Target: a helix-turn-helix domain-containing protein from Bacillales.

Target sequence: MKLTVKPRLGAVLSKLGWSQSELSRRSGVSQSSISRFDNSERHYDWHVASIMKATGAKYEELFEVKETEEDAE

Starting antibody Fv, numbered sequentially along each chain: VH: QVQLVQSGAEVKKPGASVKVSCKASGYSITDYETNWVRQATGQGLEWMGWMTADGSETGYAQKFQGRVTMTRNTSISTAYMELSSLRSEDTAVYYCARVIISDDSSSYFRMDVWGQGTTVTVSS VL: QSVLTQPPSVSAAPGQKVTISCSGSSSNIGRGYVYWYQQLPGTAPKLLIYSNNKRPSGIPDRFSGSKSGTSATLGITGLQTGDEADYYCGTSGYDPDLPWVFGGGTKLTVL

Predicted starting complex, target first:
Amino acid sequence: MKLTVKPRLGAVLSKLGWSQSELSRRSGVSQSSISRFDNSERHYDWHVASIMKATGAKYEELFEVKETEEDAE
Amino acid sequence: QVQLVQSGAEVKKPGASVKVSCKASGYSITDYETNWVRQATGQGLEWMGWMTADGSETGYAQKFQGRVTMTRNTSISTAYMELSSLRSEDTAVYYCARVIISDDSSSYFRMDVWGQGTTVTVSS
Amino acid sequence: QSVLTQPPSVSAAPGQKVTISCSGSSSNIGRGYVYWYQQLPGTAPKLLIYSNNKRPSGIPDRFSGSKSGTSATLGITGLQTGDEADYYCGTSGYDPDLPWVFGGGTKLTVL
């Protein structure tokens, strides 16, 4: 079993009605980093923590986690 | 007119440093991300690093970590890239580029304006 | 070696159609957006296509982009001698320490 993780920052912002600029002001994370968040496979811990603190989102709201079966090959 | 104008060609010896300037006109460098990309003769494009619009973050490709510094002087709308401990394989054309980012869209950022390039030659 | 693989060259006659491929993986093209750049001899790269298939203002519609799975394609119809250039694909956003990745480039010769 292997976990796959998909970022969902766009969905979090849509529910809040916030722009990327608004999140940037509230979190201290640059808009440049925010705009790339959902396409990234890697994230700095302080970005994730700052975004969670500013939005109130829990990890599972910010990241979609699924279990998948890994092929033997 | 939006444009980026870079400093002139440089010839350097191995072990030296070079600092390339990139002057923006028609916009404020505090409103857009600035990236640096280089291209060795007859080779492809290689991303070197970036500075965010608000200046709060810089990021450098692992290959250049420890040798590159990106700075700016907002009063003269100029970004800088300094590369130290130069080697012959650093011979390349160095470009600055602006990244436009939509406030309402995380998926549509792009390098929309490029400087003309600065040729840096490293030879003994 | 580039993360994104392009053919080193393609050629076609004026007026014809050509395609340039860009092969990647599920971690870049498969999840992110594809960009295409034109580099005319002796000049800086110029953005042709962003977000897989969108054209900046001023880019004629004979340039088109598409993405399927882990591959992308630049299409050029009505070839002109002025289209002779190097063409690069790229992706962005999937690694905060490497936010822009480029293919190795394809030289287009118009014969």

All structures and binding outcomes here are predictions from a computational model, not measurements.

## Mutant 1

Light-chain p.Gly93Trp, in CDR-L3, is predicted to bind worse than the parent sequence. The glycine hydrogen-bonds through its backbone to target Ser40, while the mutant has no reliable binding pose. An indole ring may be too bulky for so close an approach.

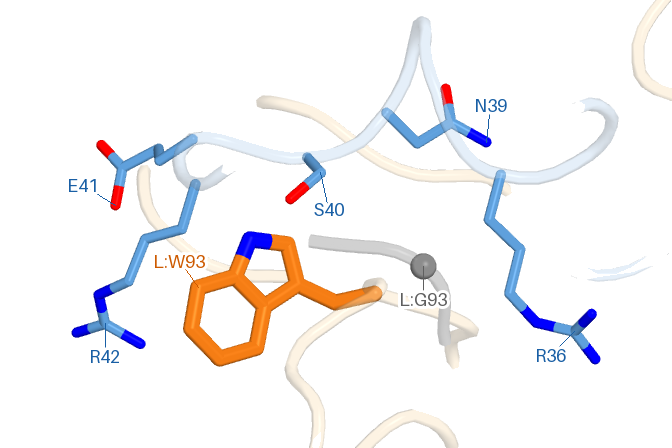
Light-chain p.Gly93Trp, with the old residue in gray, the new one in orange, and target Arg36 and Asn39 to Arg42 in blue. Throughout, dashed lines are the polar contacts of just the one model drawn; the text goes by what most predictions agree on, which may be fewer bonds.

## Mutant 2

With light-chain p.Gly93Tyr + p.Pro96Gln, predicted affinity falls. Another aromatic ring replaces the glycine, and CDR-L3 gives up a proline that rests against target Arg42 and Tyr44. The new pose is uncertain, and either substitution could be responsible.

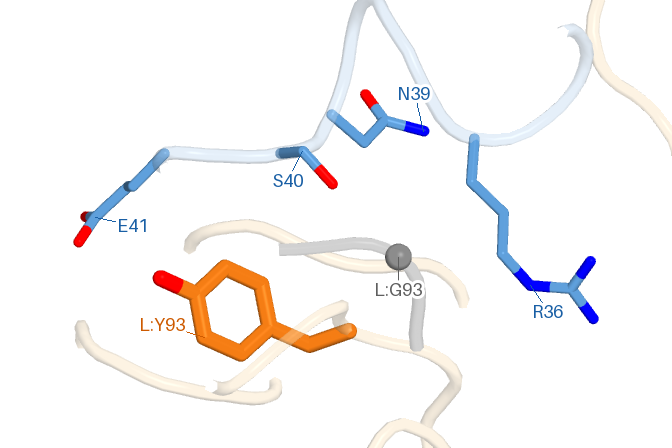
Light-chain p.Gly93Tyr with target Arg36, Asn39, Ser40 and Glu41.

## Mutant 3

Heavy-chain p.Glu33Thr + light-chain p.Pro99Glu ranks far worse. In the parent sequence, the CDR-H1 glutamate hydrogen-bonds to target Ser32 and forms a salt bridge with target Arg36, which the CDR-L3 proline also touches. The mutant cannot be placed confidently, but moving the acid between chains plausibly disrupts the arginine's surroundings.

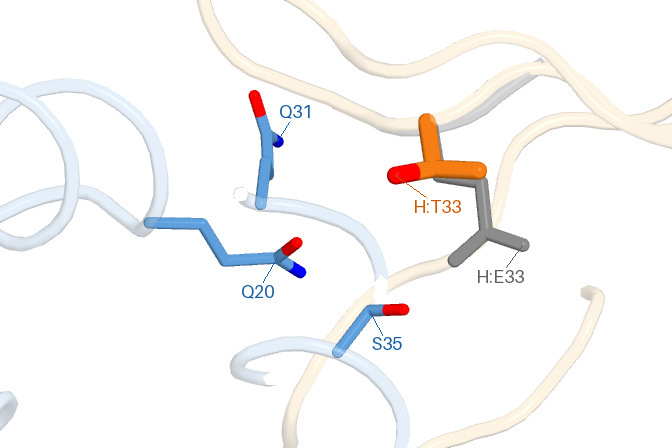
Heavy-chain p.Glu33Thr with target Gln20, Gln31 and Ser35, the parent overlaid on the new pose.

## Mutant 4

Predicted binding is weaker for light-chain p.Gly93Thr. No dependable pose shows whether the backbone bonds to target Ser40 survive. Threonine is much smaller than tryptophan, so even a branch next to the backbone may crowd or strain this part of CDR-L3.

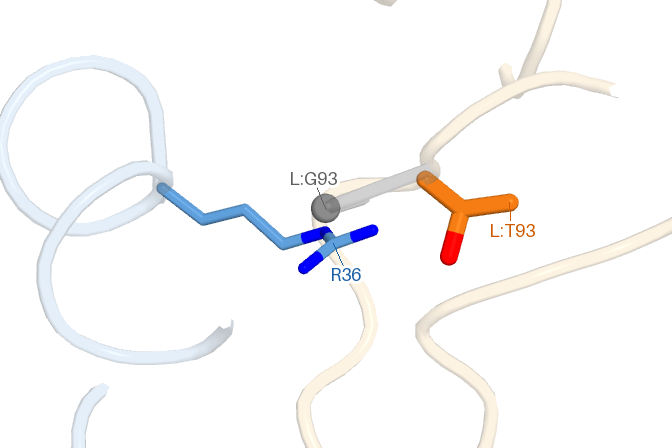
Light-chain p.Gly93Thr with target Arg36, the parent overlaid on the new pose.

## Mutant 5

Heavy-chain p.Glu57Trp + p.Asp103Leu is far inferior by the score. The CDR-H2 glutamate hydrogen-bonds to target Ser30, Ser33 and His47, and the CDR-H3 aspartate to target Gln20 and Ser21. Hydrophobic replacements probably suit these polar patches poorly, though the pose is unresolved and their effects cannot be separated.

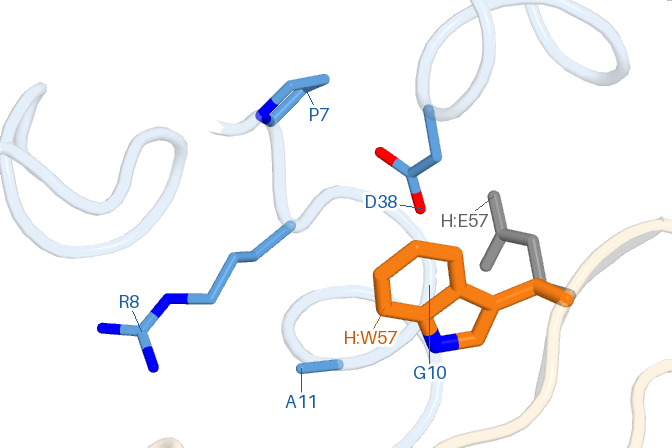
Heavy-chain p.Glu57Trp with target Pro7, Arg8, Gly10, Ala11 and Asp38, the parent overlaid on the new pose.

## Mutant 6

Heavy-chain p.Ile101His, in CDR-H3, ranks worse. Isoleucine lies against target Gln31 and Ser32, a fit that a flat, polar imidazole may not reproduce. The mutant's placement is too uncertain to confirm this.

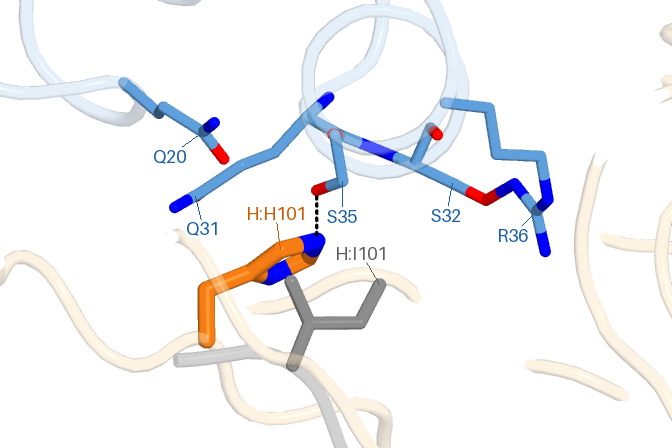
Heavy-chain p.Ile101His with target Gln20, Gln31, Ser32, Ser35 and Arg36.

## Mutant 7

With light-chain p.Arg31His, predicted affinity rises, and this becomes the parent sequence. The CDR-L1 arginine hydrogen-bonds to the backbone of target Asn39 and Ser40 and leans on target Glu41. Histidine keeps only the Glu41 contact.

Elsewhere, hydrogen bonds appear from light-chain Ser92 to target Arg36, from the light-chain Tyr94 backbone to target Ser40, and from heavy-chain Glu57 to the target Ser30 backbone. Heavy-chain Asp103 loses its backbone bond to target Gln20. The shorter side chain may help indirectly, by letting other loops settle onto the target.

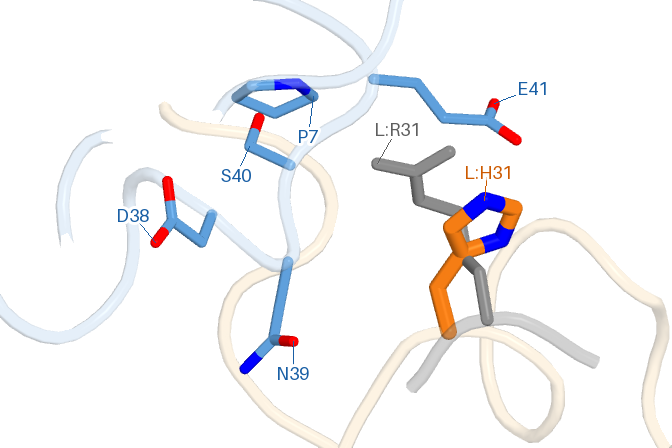
Light-chain p.Arg31His with target Pro7 and Asp38 to Glu41.

## Mutant 8

Light-chain p.Pro96Lys is predicted to bind far worse than the new parent sequence. The proline sits against target Arg42 and Tyr44 in the starting design, whereas lysine yields no trustworthy pose. It may both loosen CDR-L3 and bring a repelling charge near the arginine.

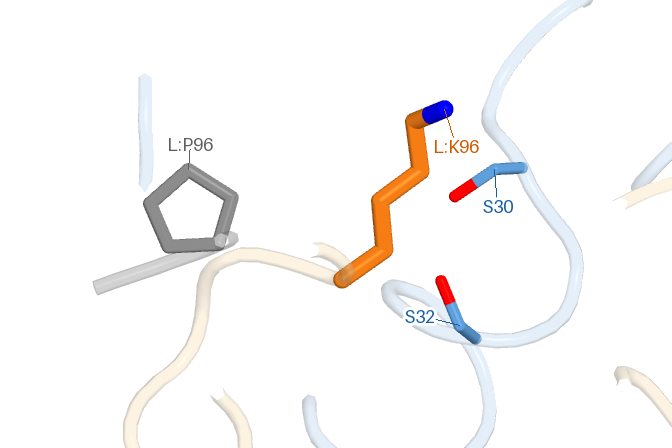
Light-chain p.Pro96Lys with target Ser30 and Ser32, the parent overlaid on the new pose.

## Mutant 9

For light-chain p.Ser26Asp, predicted affinity falls sharply. This CDR-L1 serine has no consistent contact with the target, and the mutant finds no clear pose. The contacts do not explain the loss.

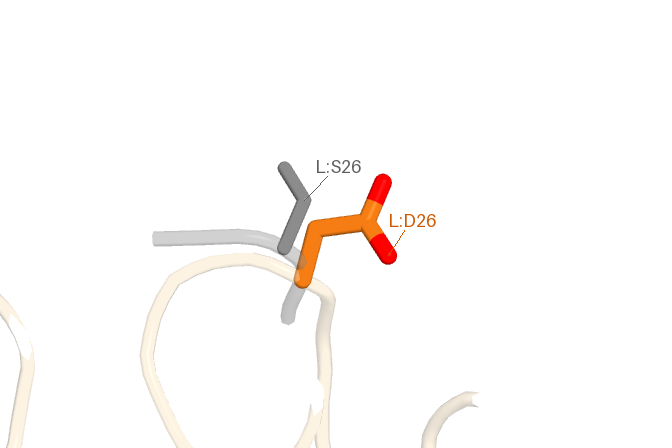
Light-chain p.Ser26Asp, with no target residue near enough to draw.

## Mutant 10

Light-chain p.Asp95Leu is inferior by the score. Leucine still touches target Arg42 but cannot make the aspartate's salt bridge, suggesting that charge matters at this CDR-L3 position. Light-chain Asp97 also loses its hydrogen bond to target Tyr44, and heavy-chain Trp50 and Asp103 stop packing against target Arg36 and Ser21, respectively.

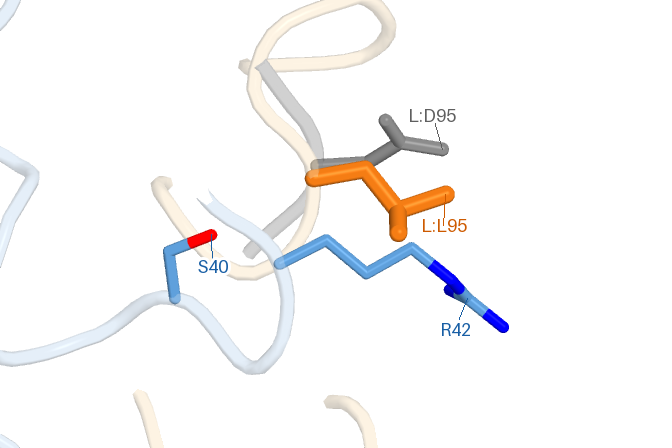
Light-chain p.Asp95Leu with target Ser40 and Arg42.

## Mutant 11

Predicted binding is much weaker with light-chain p.Ser92Asp + p.Asp97Ile. In the parent's CDR-L3, the serine hydrogen-bonds to target Arg36, while the aspartate pairs with target Arg42 and hydrogen-bonds to target Tyr44. Isoleucine's side chain can do neither, but either substitution may contribute, and the new contacts are uncertain.

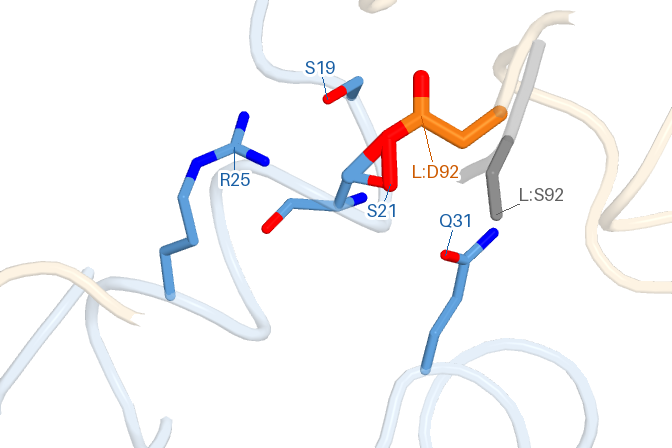
Light-chain p.Ser92Asp with target Ser19, Ser21, Arg25 and Gln31, the parent overlaid on the new pose.

## Mutant 12

Heavy-chain p.Phe109Ile, in CDR-H3, ranks worse. Both side chains contact target Ser35 and Arg36, so the flat ring may simply cover that surface better. Heavy-chain Ser107 loses a hydrogen bond to target Gln20, while heavy-chain Asp103 and Ser106 gain bonds to target Gln31 and Asn39, respectively. Added hydrogen bonds do not guarantee a higher rank.

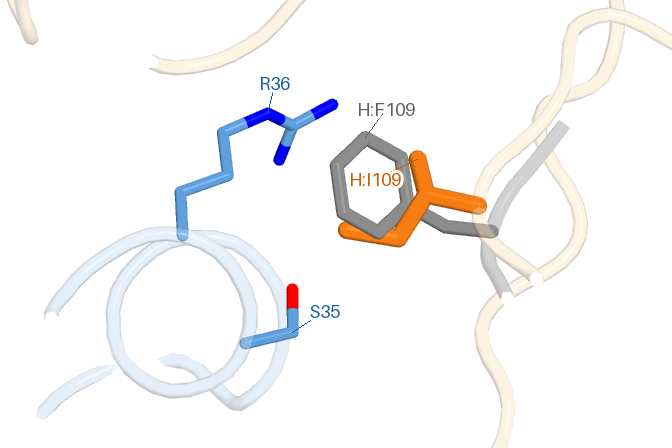
Heavy-chain p.Phe109Ile with target Ser35 and Arg36.

## Mutant 13

Heavy-chain p.Asp103Phe is predicted to bind far worse. The aspartate hydrogen-bonds to both the backbone and the side chain of target Ser21. A phenyl ring adds bulk and cannot replace those bonds, which may be why no convincing pose emerges.

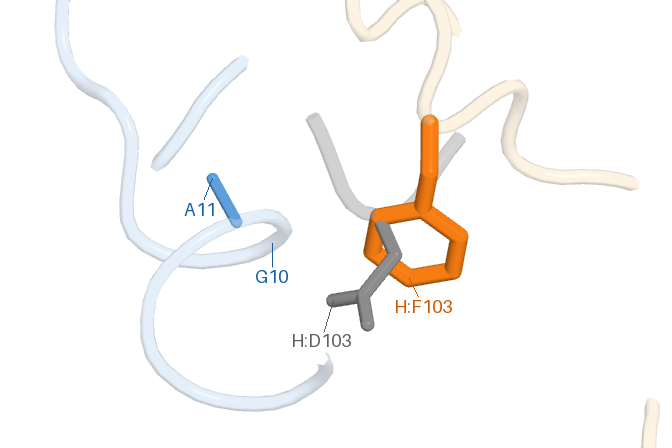
Heavy-chain p.Asp103Phe with target Gly10 and Ala11, the parent overlaid on the new pose.

## Mutant 14

Heavy-chain p.Thr52Ser + light-chain p.Gly93Ser is superior by the score, and both substitutions are carried forward. In CDR-H2, threonine packs against target Ser30 and Ser32, which serine only grazes. In CDR-L3, the glycine by now just brushes target Arg36, Asn39 and Ser40, and its replacement brushes Asn39 alone.

Light-chain His31 gains a hydrogen bond to target Asn39, heavy-chain Tyr108 meets target Ser35, and heavy-chain Asp103 shifts its packing from target Ser21 to Ser19. Heavy-chain Ile101 loses contact with target Ser32, and heavy-chain Ser107 its bond to target Gln20. Neither substitution can be credited alone. Small, unbranched serine may fit light-chain position 93 where larger residues do not, although those were tried in a different parent.

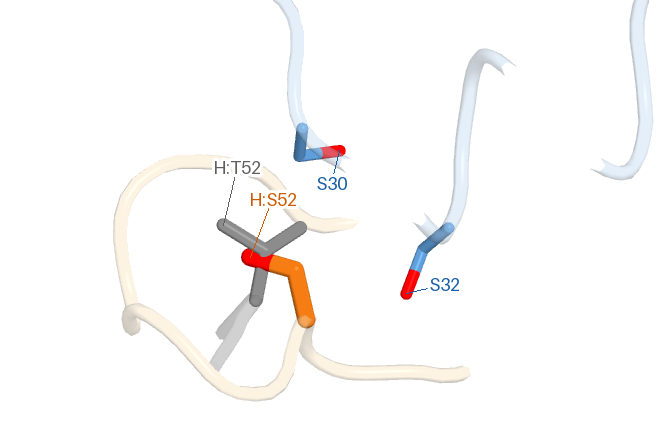
Heavy-chain p.Thr52Ser with target Ser30 and Ser32.

## Mutant 15

With heavy-chain p.Asp103Thr, predicted affinity falls steeply. The parent's aspartate touches target Ser19 and hydrogen-bonds to the backbone of target Gln20 and Ser21, while the mutant's pose is undetermined. Since a small polar residue also fares badly, the site probably favors the carboxylate itself, a good acceptor for backbone amides at the start of a helix.

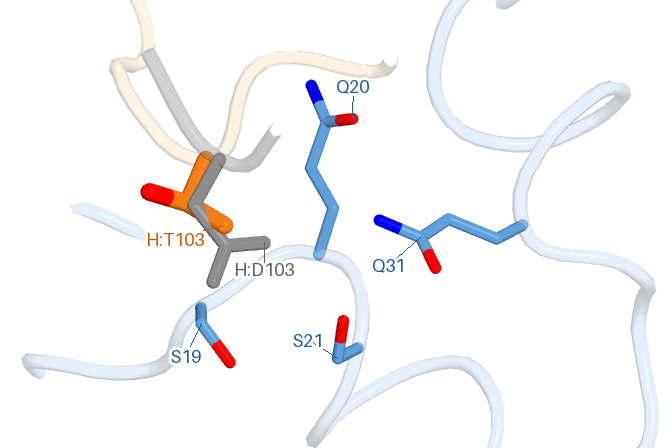
Heavy-chain p.Asp103Thr with target Ser19, Gln20, Ser21 and Gln31.

## Mutant 16

Heavy-chain p.Tyr108Asp ranks better and joins the parent sequence. The tyrosine rests on target Ser35, whereas aspartate makes no lasting target contact. Heavy-chain Ser107 now hydrogen-bonds to the target Ser35 backbone, heavy-chain Asp103 trades packing against target Ser19 for a backbone bond with target Gln20, and light-chain Pro96 reaches target Glu41. Removing the ring may let CDR-H3 seat its other residues more favorably.

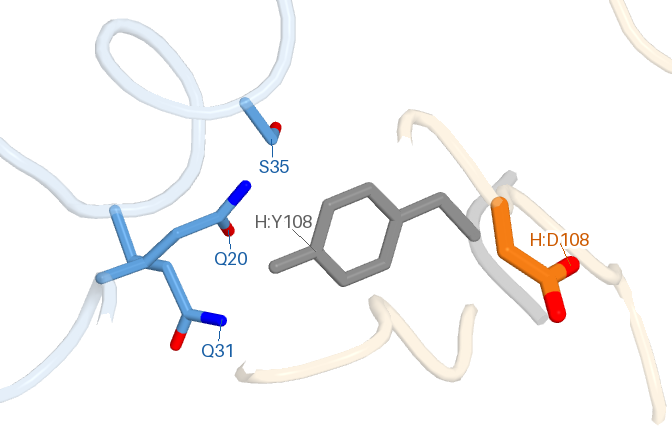
Heavy-chain p.Tyr108Asp with target Gln20, Gln31 and Ser35.

## Mutant 17

Heavy-chain p.Ser52His + p.Asp54Arg gives far weaker predicted binding. Both parent residues lie in CDR-H2 and only skim target Ser30, with the serine also near target Ser32. Added bulk or the reversed charge could disturb this edge, but the pose is too doubtful to say which.

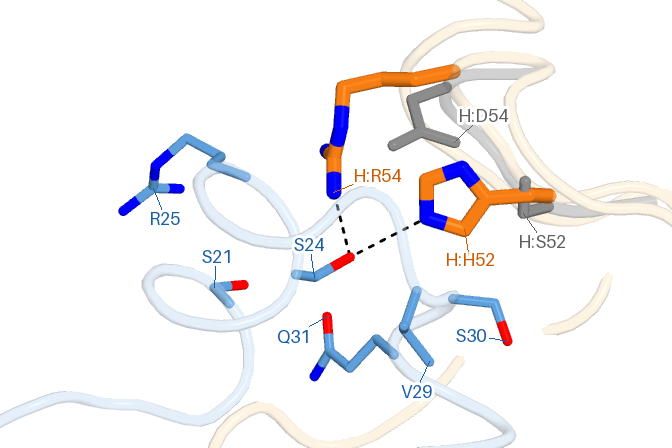
Heavy-chain p.Ser52His + p.Asp54Arg with target Ser21, Ser24, Arg25 and Val29 to Gln31, the parent overlaid on the new pose.

## Final design

Mutant 16 is the best overall, carrying heavy-chain p.Thr52Ser + p.Tyr108Asp and light-chain p.Arg31His + p.Gly93Ser. It ranks far better than the starting design, and its interface is predicted with moderate confidence.

Final sequence: VH: QVQLVQSGAEVKKPGASVKVSCKASGYSITDYETNWVRQATGQGLEWMGWMSADGSETGYAQKFQGRVTMTRNTSISTAYMELSSLRSEDTAVYYCARVIISDDSSSDFRMDVWGQGTTVTVSS VL: QSVLTQPPSVSAAPGQKVTISCSGSSSNIGHGYVYWYQQLPGTAPKLLIYSNNKRPSGIPDRFSGSKSGTSATLGITGLQTGDEADYYCGTSSYDPDLPWVFGGGTKLTVL

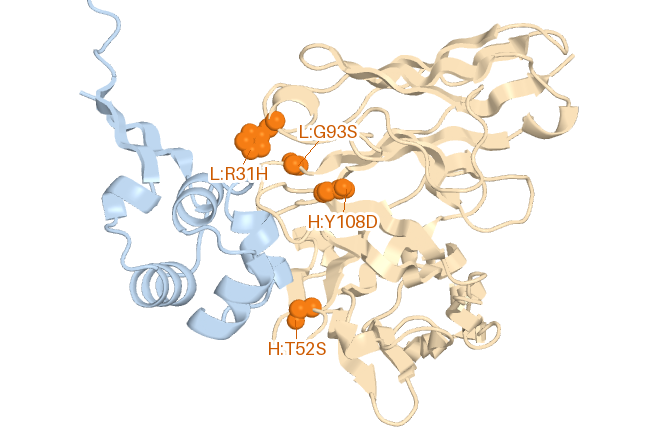
The final complex, with the target in pale blue, the binder in pale orange and side chains that differ from the start as orange spheres.

## What the target wants

The predictions favor acids placed against this target's serines, exposed backbone and arginines. Heavy-chain Glu33 meets target Ser32 and Arg36, heavy-chain Glu57 meets target Ser30, Ser33 and His47, and heavy-chain Asp103 meets target Gln20, Ser21 and Gln31. The case for Asp103 is strongest, since the glutamates change only in paired substitutions. Heavy-chain Trp50 and Phe109 supply aromatic packing against target Arg36.

Near target Arg42, the predictions favor light-chain Asp95, Pro96 and Asp97. In the final model Asp97 holds the salt bridge, while Asp95 sits near the like charge of target Glu41. Histidine ranks above arginine at light-chain position 31 and aspartate above tyrosine at heavy-chain position 108, apparently through effects on other contacts. Small residues appear to suit light-chain position 93 and heavy-chain position 52.

The substitutions to avoid, by these predictions, are hydrophobic replacements for the interface acids, bulky or branched residues at light-chain position 93, light-chain p.Pro96Lys or p.Ser26Asp, and heavy-chain p.Ile101His or p.Phe109Ile.